# Tuning a nanobody against a DUF1878 family protein

The surface this nanobody covers on the DUF1878 family protein of Halobacillus yeomjeoni is mostly helical. It mixes hydrophobic side chains with histidines, glutamates and other polar residues. The binding effects described here, like the structures behind them, come from computation and have not been measured.

Target sequence: MKKYPFKKLVIENGITEEEYHHTMQLLENLDSTYQKEIEDGLLHHETLLIHFAGMLPYKLPVQQTISALEREGYFPDLMKKLKELSEE

Starting nanobody: QVQLQESGGGLVQAGGSLRLSCAASGTTVPINYMGWYRQAPGKEREFVATISRSGITSYADSVKGRFTISRDNAKNTVYLQMNSLKPEDTAVYYCAVLIIHGDIDLYWGQGTQVTVSS

Co-folded model of the target and the binder:
């Protein structure tokens, strides 16, 4: 599924509708936090990664989920930052 | 394998304080991030606080100004100082550590109960 790698990941890992909505809400909250940090001139965003990883449904592998969300175009600035942090 | 041992939970009156500790063992690779999460009965797990190896912190809005996260890198130990506790802080508190070593590995403690009575 080149077009929908995150949707594929959701199906493959048996993610429930509740877990999906939780994941989307998590992303919205983290994106808001990230944008606020940028607006405030903060240069360090590194705790976003553990916040994401710790709140992500356990069925979703962290690195694969970041890559899939980035490829589907979800929250592109946030996903780019999370990918950078995961590659330290 | 990485093991996390939480301590410091208990019963406390509203307005009181507790200090949670979590010691990580079983790794020689530096721990990139450490954090605290909590889950109350019938509720979803909630982010509380995180700290990077360099000391950068982040807090949930609900605990800002009341809770302080810190870590001792020599001991691989993370702390959560919880002041001005409220009944809504009642939950099982979980320590988490994230290690980036080719892959992203997230490890969880067993949880410690915090109960805040009114």
């Amino acid at each position: 599924m080149k077009k929908y790698p995150f949707k594929k990941l959701v199906i493959e890992n048996g993610i429930t509708e509740e877990e999906y909505h939780h994941t989307m809400q998590l992303l919205e909250n983290l994106d808001s936090t990230y944008q606020k940090e940028i607006e405030d001139g903060l240069l360090h965003h590194e705790t976003l990664l553990i916040h994401f990883a710790g709140m992500l449904p356990y069925k979703l592998p962290v690195q694969q989920t970041i890559s899939a969300l980035e490829r589907e175009g979800y929250f592109p600035d946030l996903m780019k930052k999370l990918k950078e942090l995961s590659e330290e | 394998q990485v093991q996390l041992q939480e301590s410091g939970g208990g019963l406390v009156q509203a307005g009181g304080s507790l200090r949670l500790s979590c010691a990580a063992s079983g790794t020689t690779v530096p721990i990139n991030y450490m954090g605290w999460y909590r889950q109350a009965p019938g509720k979803e797990r909630e982010f509380v606080a995180t700290i990077s190896r360099s000391g950068i912190t982040s807090y949930a809005d609900s605990v800002k100004g009341r809770f302080t996260i810190s870590r001792d890198n020599a001991k691989n130990t993370v702390y959560l100082q919880m002041n001005s506790l409220k009944p809504e802080d009642t939950a099982v508190y979980y320590c988490a550590v994230l290690i980036i070593h080719g892959d992203i590995d997230l490890y969880w403690g067993q949880g410690t109960q915090v109960t805040v009575s009114s």

Numbering runs sequentially along each chain, with no antibody scheme. In the starting model, the binder's CDR1 and CDR2 gather around target E46, T47 and I50. Its framework covers target H51, G54 and M55, while CDR3 reaches target L49, V62, Q63 and S86. Each step makes substitutions in the binder and is compared with the baseline, the best design up to that point.

## Step 1: N32S + R53P + S54V

N32S + R53P + S54V scores below the baseline. Binder N32 only grazes target E88 and R53 has no stable partner, but S54 hydrogen-bonds to target E46. Valine cannot make that bond, and binder S52 and I56 lose hold of E46 too. The loosened CDR2 grip is a plausible cause, though either valine or a proline-stiffened loop could be behind it.

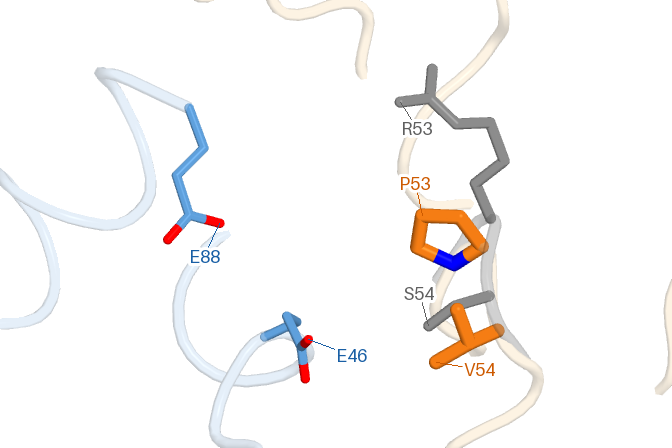
S54V and R53P near target E46 and E88, with old side chains in gray, new ones in orange and target residues in blue. Only one of the repeated predictions is pictured each time, with dashes for its possible hydrogen bonds; the text counts only contacts that most of the models share.

## Step 2: G35L + I104L

With G35L + I104L, the modelled interaction gets much weaker. In the baseline, G35 in CDR1 brushes target I50, and I104 in CDR3 rests against target V62, Q63 and S86. The variant has no reliable docking arrangement to inspect. Leucine may overcrowd the space around the glycine, but this pair cannot separate the two effects.

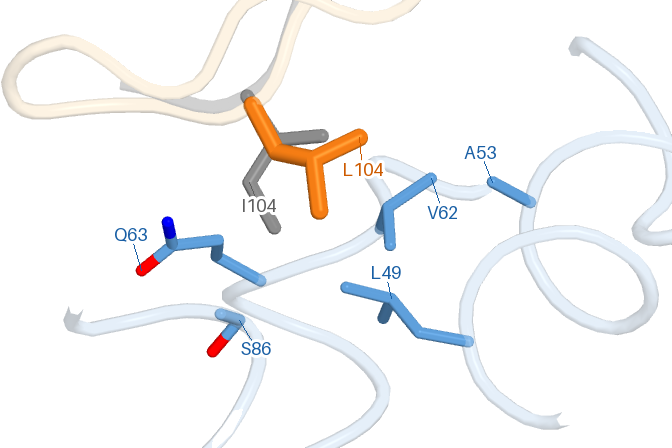
I104L with target L49, A53, V62, Q63 and S86.

## Step 3: S58N

S58N is predicted to be tolerated, scoring about level with the baseline. This CDR2 position leans on target T47 as either serine or asparagine. The larger polar group finds no new partner, and the baseline keeps serine.

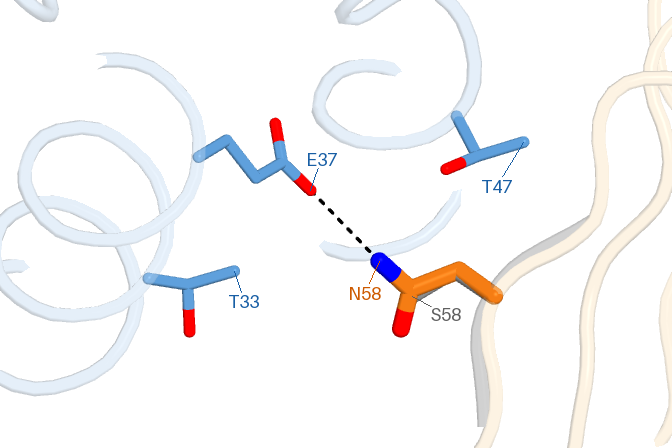
S58N with target T33, E37 and T47.

## Step 4: T50F + L98Q

T50F + L98Q is predicted to be severely damaging. Binder T50 in CDR2 normally touches target T47 and I50, while L98 in CDR3 lies against target L49 and I50. Afterward, the binder cannot be placed with confidence. A bulky ring and a polar amide arrive around the same hydrophobic patch, and either could disrupt it.

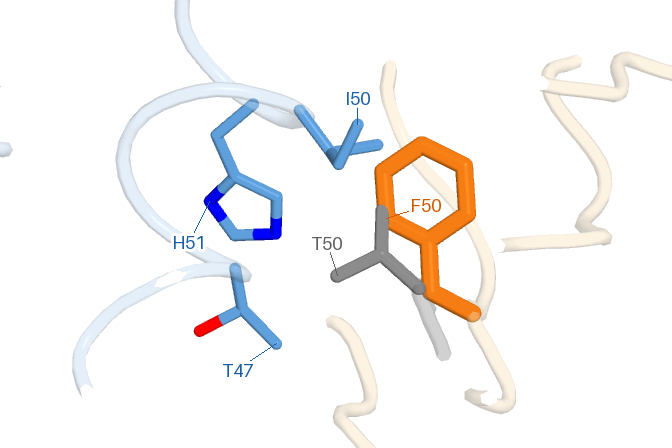
T50F with target T47, I50 and H51.

## Step 5: L98R

L98R alone scores far below the baseline, again without a dependable model of the complex. Leucine's contact with target L49 and I50 is hydrophobic, and arginine would bring a long, charged side chain to that spot. Together with the glutamine variant, this suggests that position 98 needs to stay nonpolar.

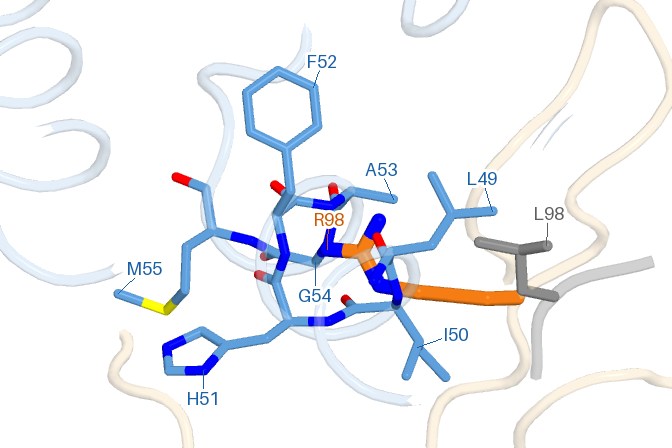
L98R, with the variant laid onto the earlier design's pose, beside target L49, I50, A53 and G54.

## Step 6: D103S

D103S leaves the score essentially unchanged. Aspartate and serine both make only glancing contact with target Q63, so the negative charge at this CDR3 position appears to contribute little. The substitution is not carried forward.

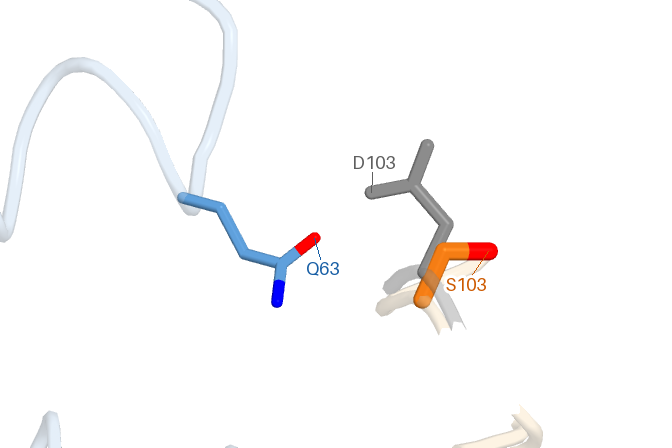
D103S beside target Q63.

## Step 7: V29F + N32H + I56G

V29F + N32H + I56G is expected to reduce affinity. In CDR1, position 29 stays clear of the target and position 32 loses its faint touch on target E88. In CDR2, isoleucine 56 rests on target H44 and E46, whereas glycine merely skims T47. That is the clearest loss, although the CDR1 substitutions may share responsibility.

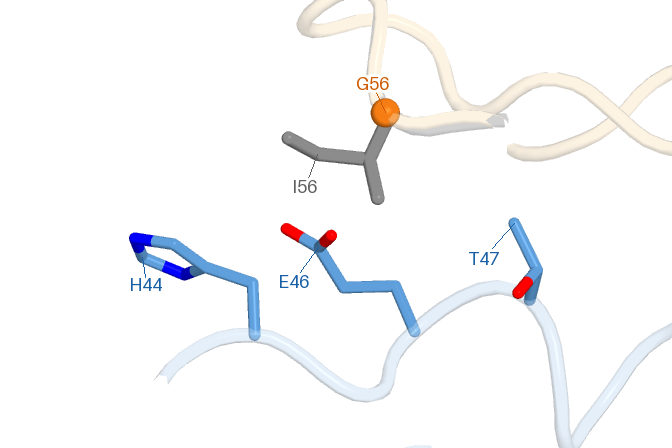
I56G with target H44, E46 and T47.

## Step 8: G35S + I51L + S54N

G35S + I51L + S54N scores above the baseline and replaces it. Binder N54 keeps serine's hydrogen bond to target E46 and also nestles against that residue, a sensible role for a longer side chain with a donor group. S35 still only brushes target I50, and position 51 gives up a marginal touch on target T47.

Elsewhere, binder Y33 gains contact with target L49 as L98 loses it, and binder F47 leaves target M55. The asparagine is an appealing explanation, but the gain belongs to the trio.

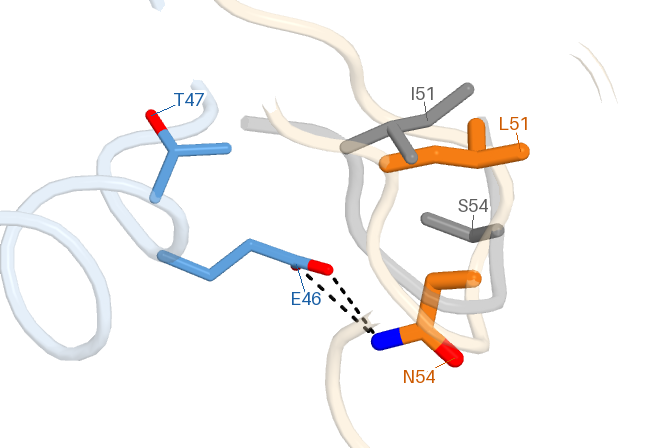
S54N and I51L with target E46 and T47.

## Step 9: S35R + T50N + I104L

S35R + T50N + I104L is far inferior by the score. No trustworthy complex emerges, so the fate of I104's contacts with target V62, Q63 and S86 is unknown. Binder positions 35 and 50 both border target I50. A large charged group and a more polar side chain could suit that hydrophobic neighbor poorly, though neither is tested alone.

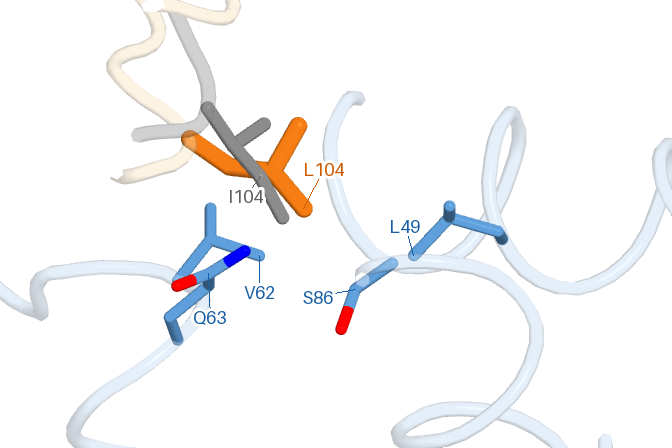
I104L with target L49, V62, Q63 and S86.

## Step 10: D103T + I104L

D103T + I104L is expected to enhance affinity, and both substitutions join the baseline. T103 stays on the fringe of target Q63. L104 retains the contacts with target V62, Q63 and S86, reaches L49 as well, and forms a backbone hydrogen bond to Q63. Binder L98 also regains target L49.

Leucine branches farther from the backbone than isoleucine, which may let CDR3 settle more snugly, though threonine could contribute. The result also suggests that the accompanying substitutions were the trouble in steps 2 and 9.

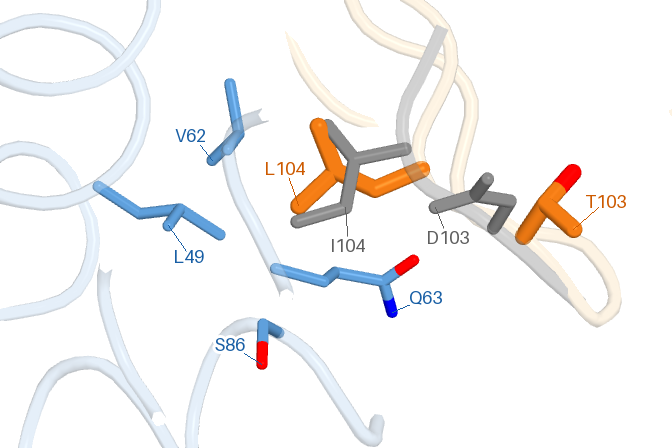
I104L and D103T with target L49, V62, Q63 and S86.

## Step 11: I56S

The modelled interaction gets weaker with I56S. Serine adds a hydrogen bond to target E46 and stays close to it, but gives up isoleucine's contact with target H44. Binder S52 and N54 also fit less closely against E46. In this design, the extra polar bond apparently does not repay the lost packing.

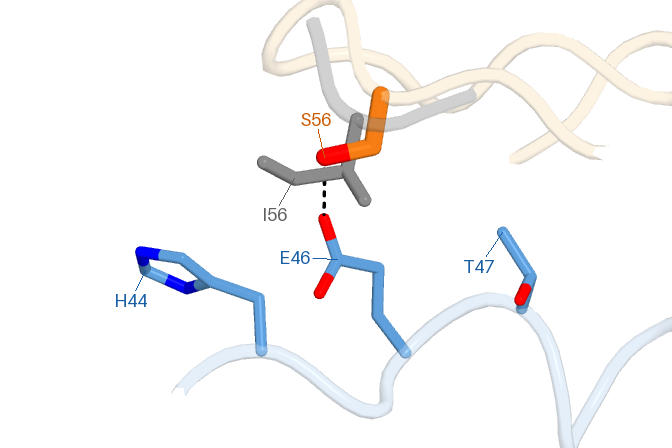
I56S with target H44, E46 and T47.

## Step 12: S52R + S58T

S52R + S58T scores far below the baseline. Arginine trades serine's hydrogen bond to target E46 for salt bridges with E46 and E88, while T58 remains on target T47.

The charge pairing looks attractive, but the surroundings shift. Binder Y33 loses both its bond to the target E46 backbone and its contact with L49, binder T50 leaves target T47, and binder F47 picks up target I50. Accommodating arginine may disturb the fit, although a cost from T58 cannot be excluded.

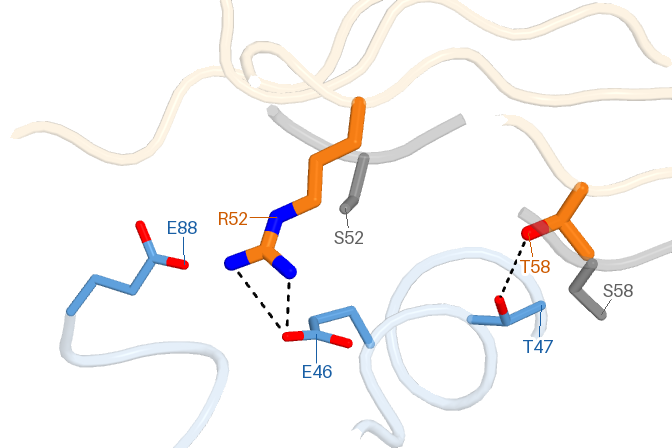
S52R and S58T with target E46, T47 and E88.

## Step 13: Y33F + S58V

Y33F + S58V is expected to reduce affinity sharply. Without tyrosine's hydroxyl, position 33 no longer bonds to the target E46 backbone. The ring stays on target E46 and I50 and exchanges L49 for T47, which V58 also touches. Binder N54 loosens against target E46, and framework E44 approaches the like-charged target E18. These changes do not reveal which substitution drives so large a drop.

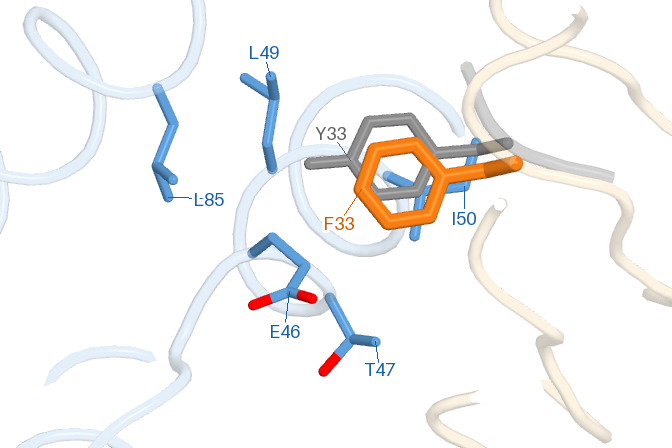
Y33F with target E46, T47, L49 and I50.

## Step 14: Y33L + I56V

Y33L + I56V is inferior by the score. Like phenylalanine, L33 touches target E46, T47 and I50 without the backbone bond. V56 keeps target H44 and E46 and adds T47, while binder S35 and L106 close in on target I50. However, binder N54 loses its hold on target E46, hydrogen bond included, which may outweigh the added packing.

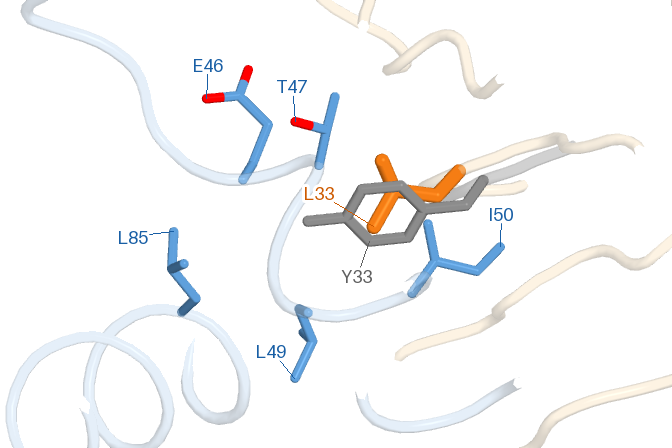
Y33L with target E46, T47, L49 and I50.

## Step 15: Y33G

Y33G is predicted to be advantageous and becomes the baseline. Glycine abandons tyrosine's backbone bond and its packing against target E46, L49 and I50, leaving just a light touch on I50. Binder F47 recovers target M55, but binder T50, N54 and L106 lose packing against target I50, E46 and A53, respectively.

The contacts do not explain this gain. Perhaps removing a large side chain lets the surfaces seat more comfortably. Evidently the tyrosine's hydrogen bond is dispensable, so its loss alone is a poor explanation for steps 13 and 14.

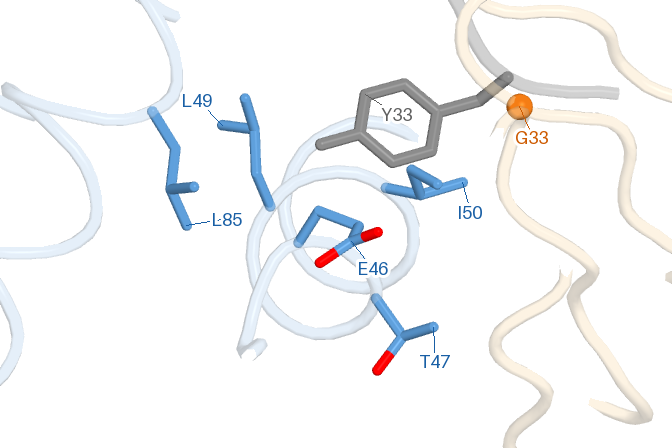
Y33G with target E46, T47, L49 and I50.

## Step 16: I56S

On the new baseline, I56S makes no clear difference to the score and is not kept. Isoleucine now lies against target H44, E46 and T47, whereas serine only grazes H44 and T47. Binder S52 lets go of target E46, but N54 gains a hydrogen bond to target H44, possibly compensating. The same substitution carried a penalty with Y33 present, so its effect depends on context.

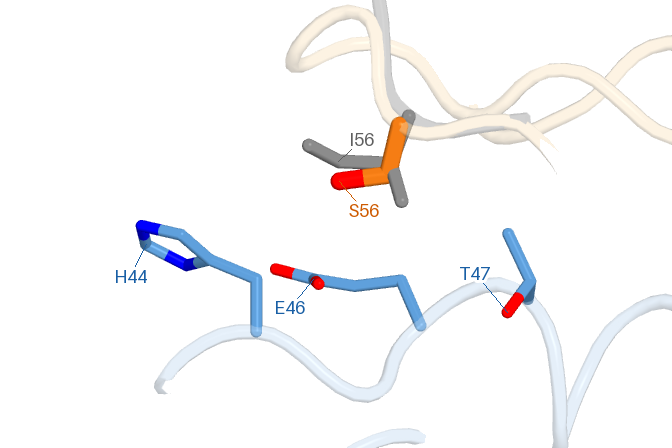
I56S with target H44, E46 and T47.

## Step 17: S35L

S35L is predicted to be tolerated, without displacing the baseline. Leucine turns a faint touch on target I50 into packing against I50 and G54. Binder R45 engages target M55, including its backbone, and binder T50 returns to target I50. In exchange, binder Y37 loses its bond to the target I50 backbone and its contact with G54, and I56 leaves target H44.

Gains and losses seem to cancel. Leucine may fit here, in contrast to step 2, because Y33 is gone, though other positions differ too.

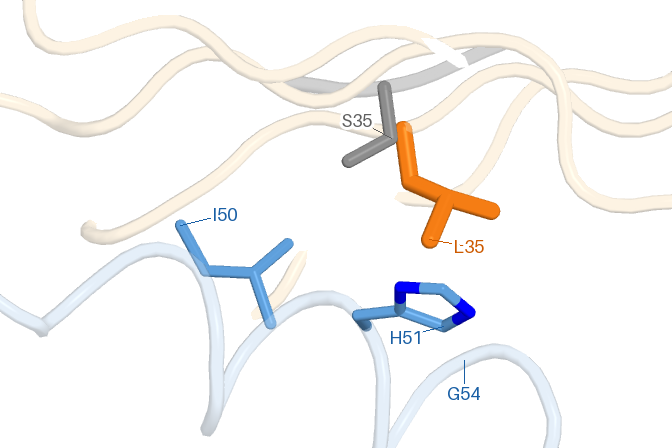
S35L with target I50, H51 and G54.

## Step 18: N54S + I56S

N54S + I56S scores about the same as the baseline, which stays in place. S54 preserves the hydrogen bond to target E46, while S56 only skims target H44, E46 and T47. Binder S52 again loses its hold on E46. This background appears able to absorb a lighter CDR2 grip.

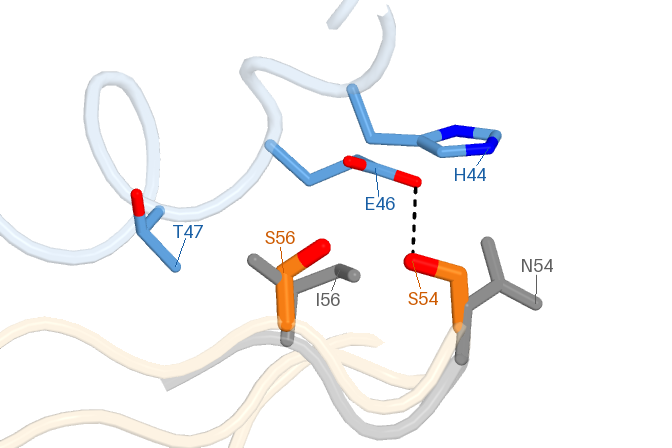
I56S and N54S with target H44, E46 and T47.

## The best design

The best design comes from step 15 and carries Y33G + G35S + I51L + S54N + D103T + I104L. It scores far above the starting nanobody, and its interface is predicted with confidence.

Final nanobody: QVQLQESGGGLVQAGGSLRLSCAASGTTVPINGMSWYRQAPGKEREFVATLSRNGITSYADSVKGRFTISRDNAKNTVYLQMNSLKPEDTAVYYCAVLIIHGTLDLYWGQGTQVTVSS

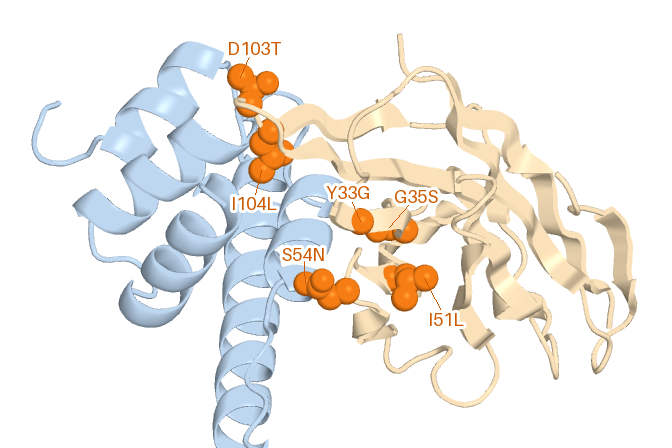
The whole final complex, with the target in pale blue, the binder in pale orange and side chains that differ from the start as orange spheres.

## What this target wants from a binder

The predictions favor hydrophobic CDR3 side chains over target L49, I50 and V62. Binder L98 covers L49 and I50, and L104 spans L49, V62 and Q63 with a backbone bond to Q63. Binder I100 rests on target S86, while position 103 accepts several small polar residues.

Around target E46, the models favor compact hydrogen-bond donors, such as binder S52 with asparagine or serine at 54. Isoleucine at 56 covers target H44, E46 and T47, though it matters less once position 33 is glycine, the best-scoring residue tried there. Modestly sized residues at binder positions 50 and 58 meet target T47.

The framework also carries the modelled interface. Binder Y37, F47 and W108 cover target H51, G54 and M55, and binder Y37, R45 and E44 hydrogen-bond to the target's I50 backbone, G54 backbone and H22, respectively. These positions were never varied, so their need for those particular side chains is untested.

The clearest thing to avoid is arginine at binder position 98. Combinations containing Q98, R35, R52, F50 or N50, and the F33 and V58 pair, also score very poorly, although individual blame is uncertain. Overall, the predictions favor a comfortable fit around target I50 and E46 over added bulk or charge.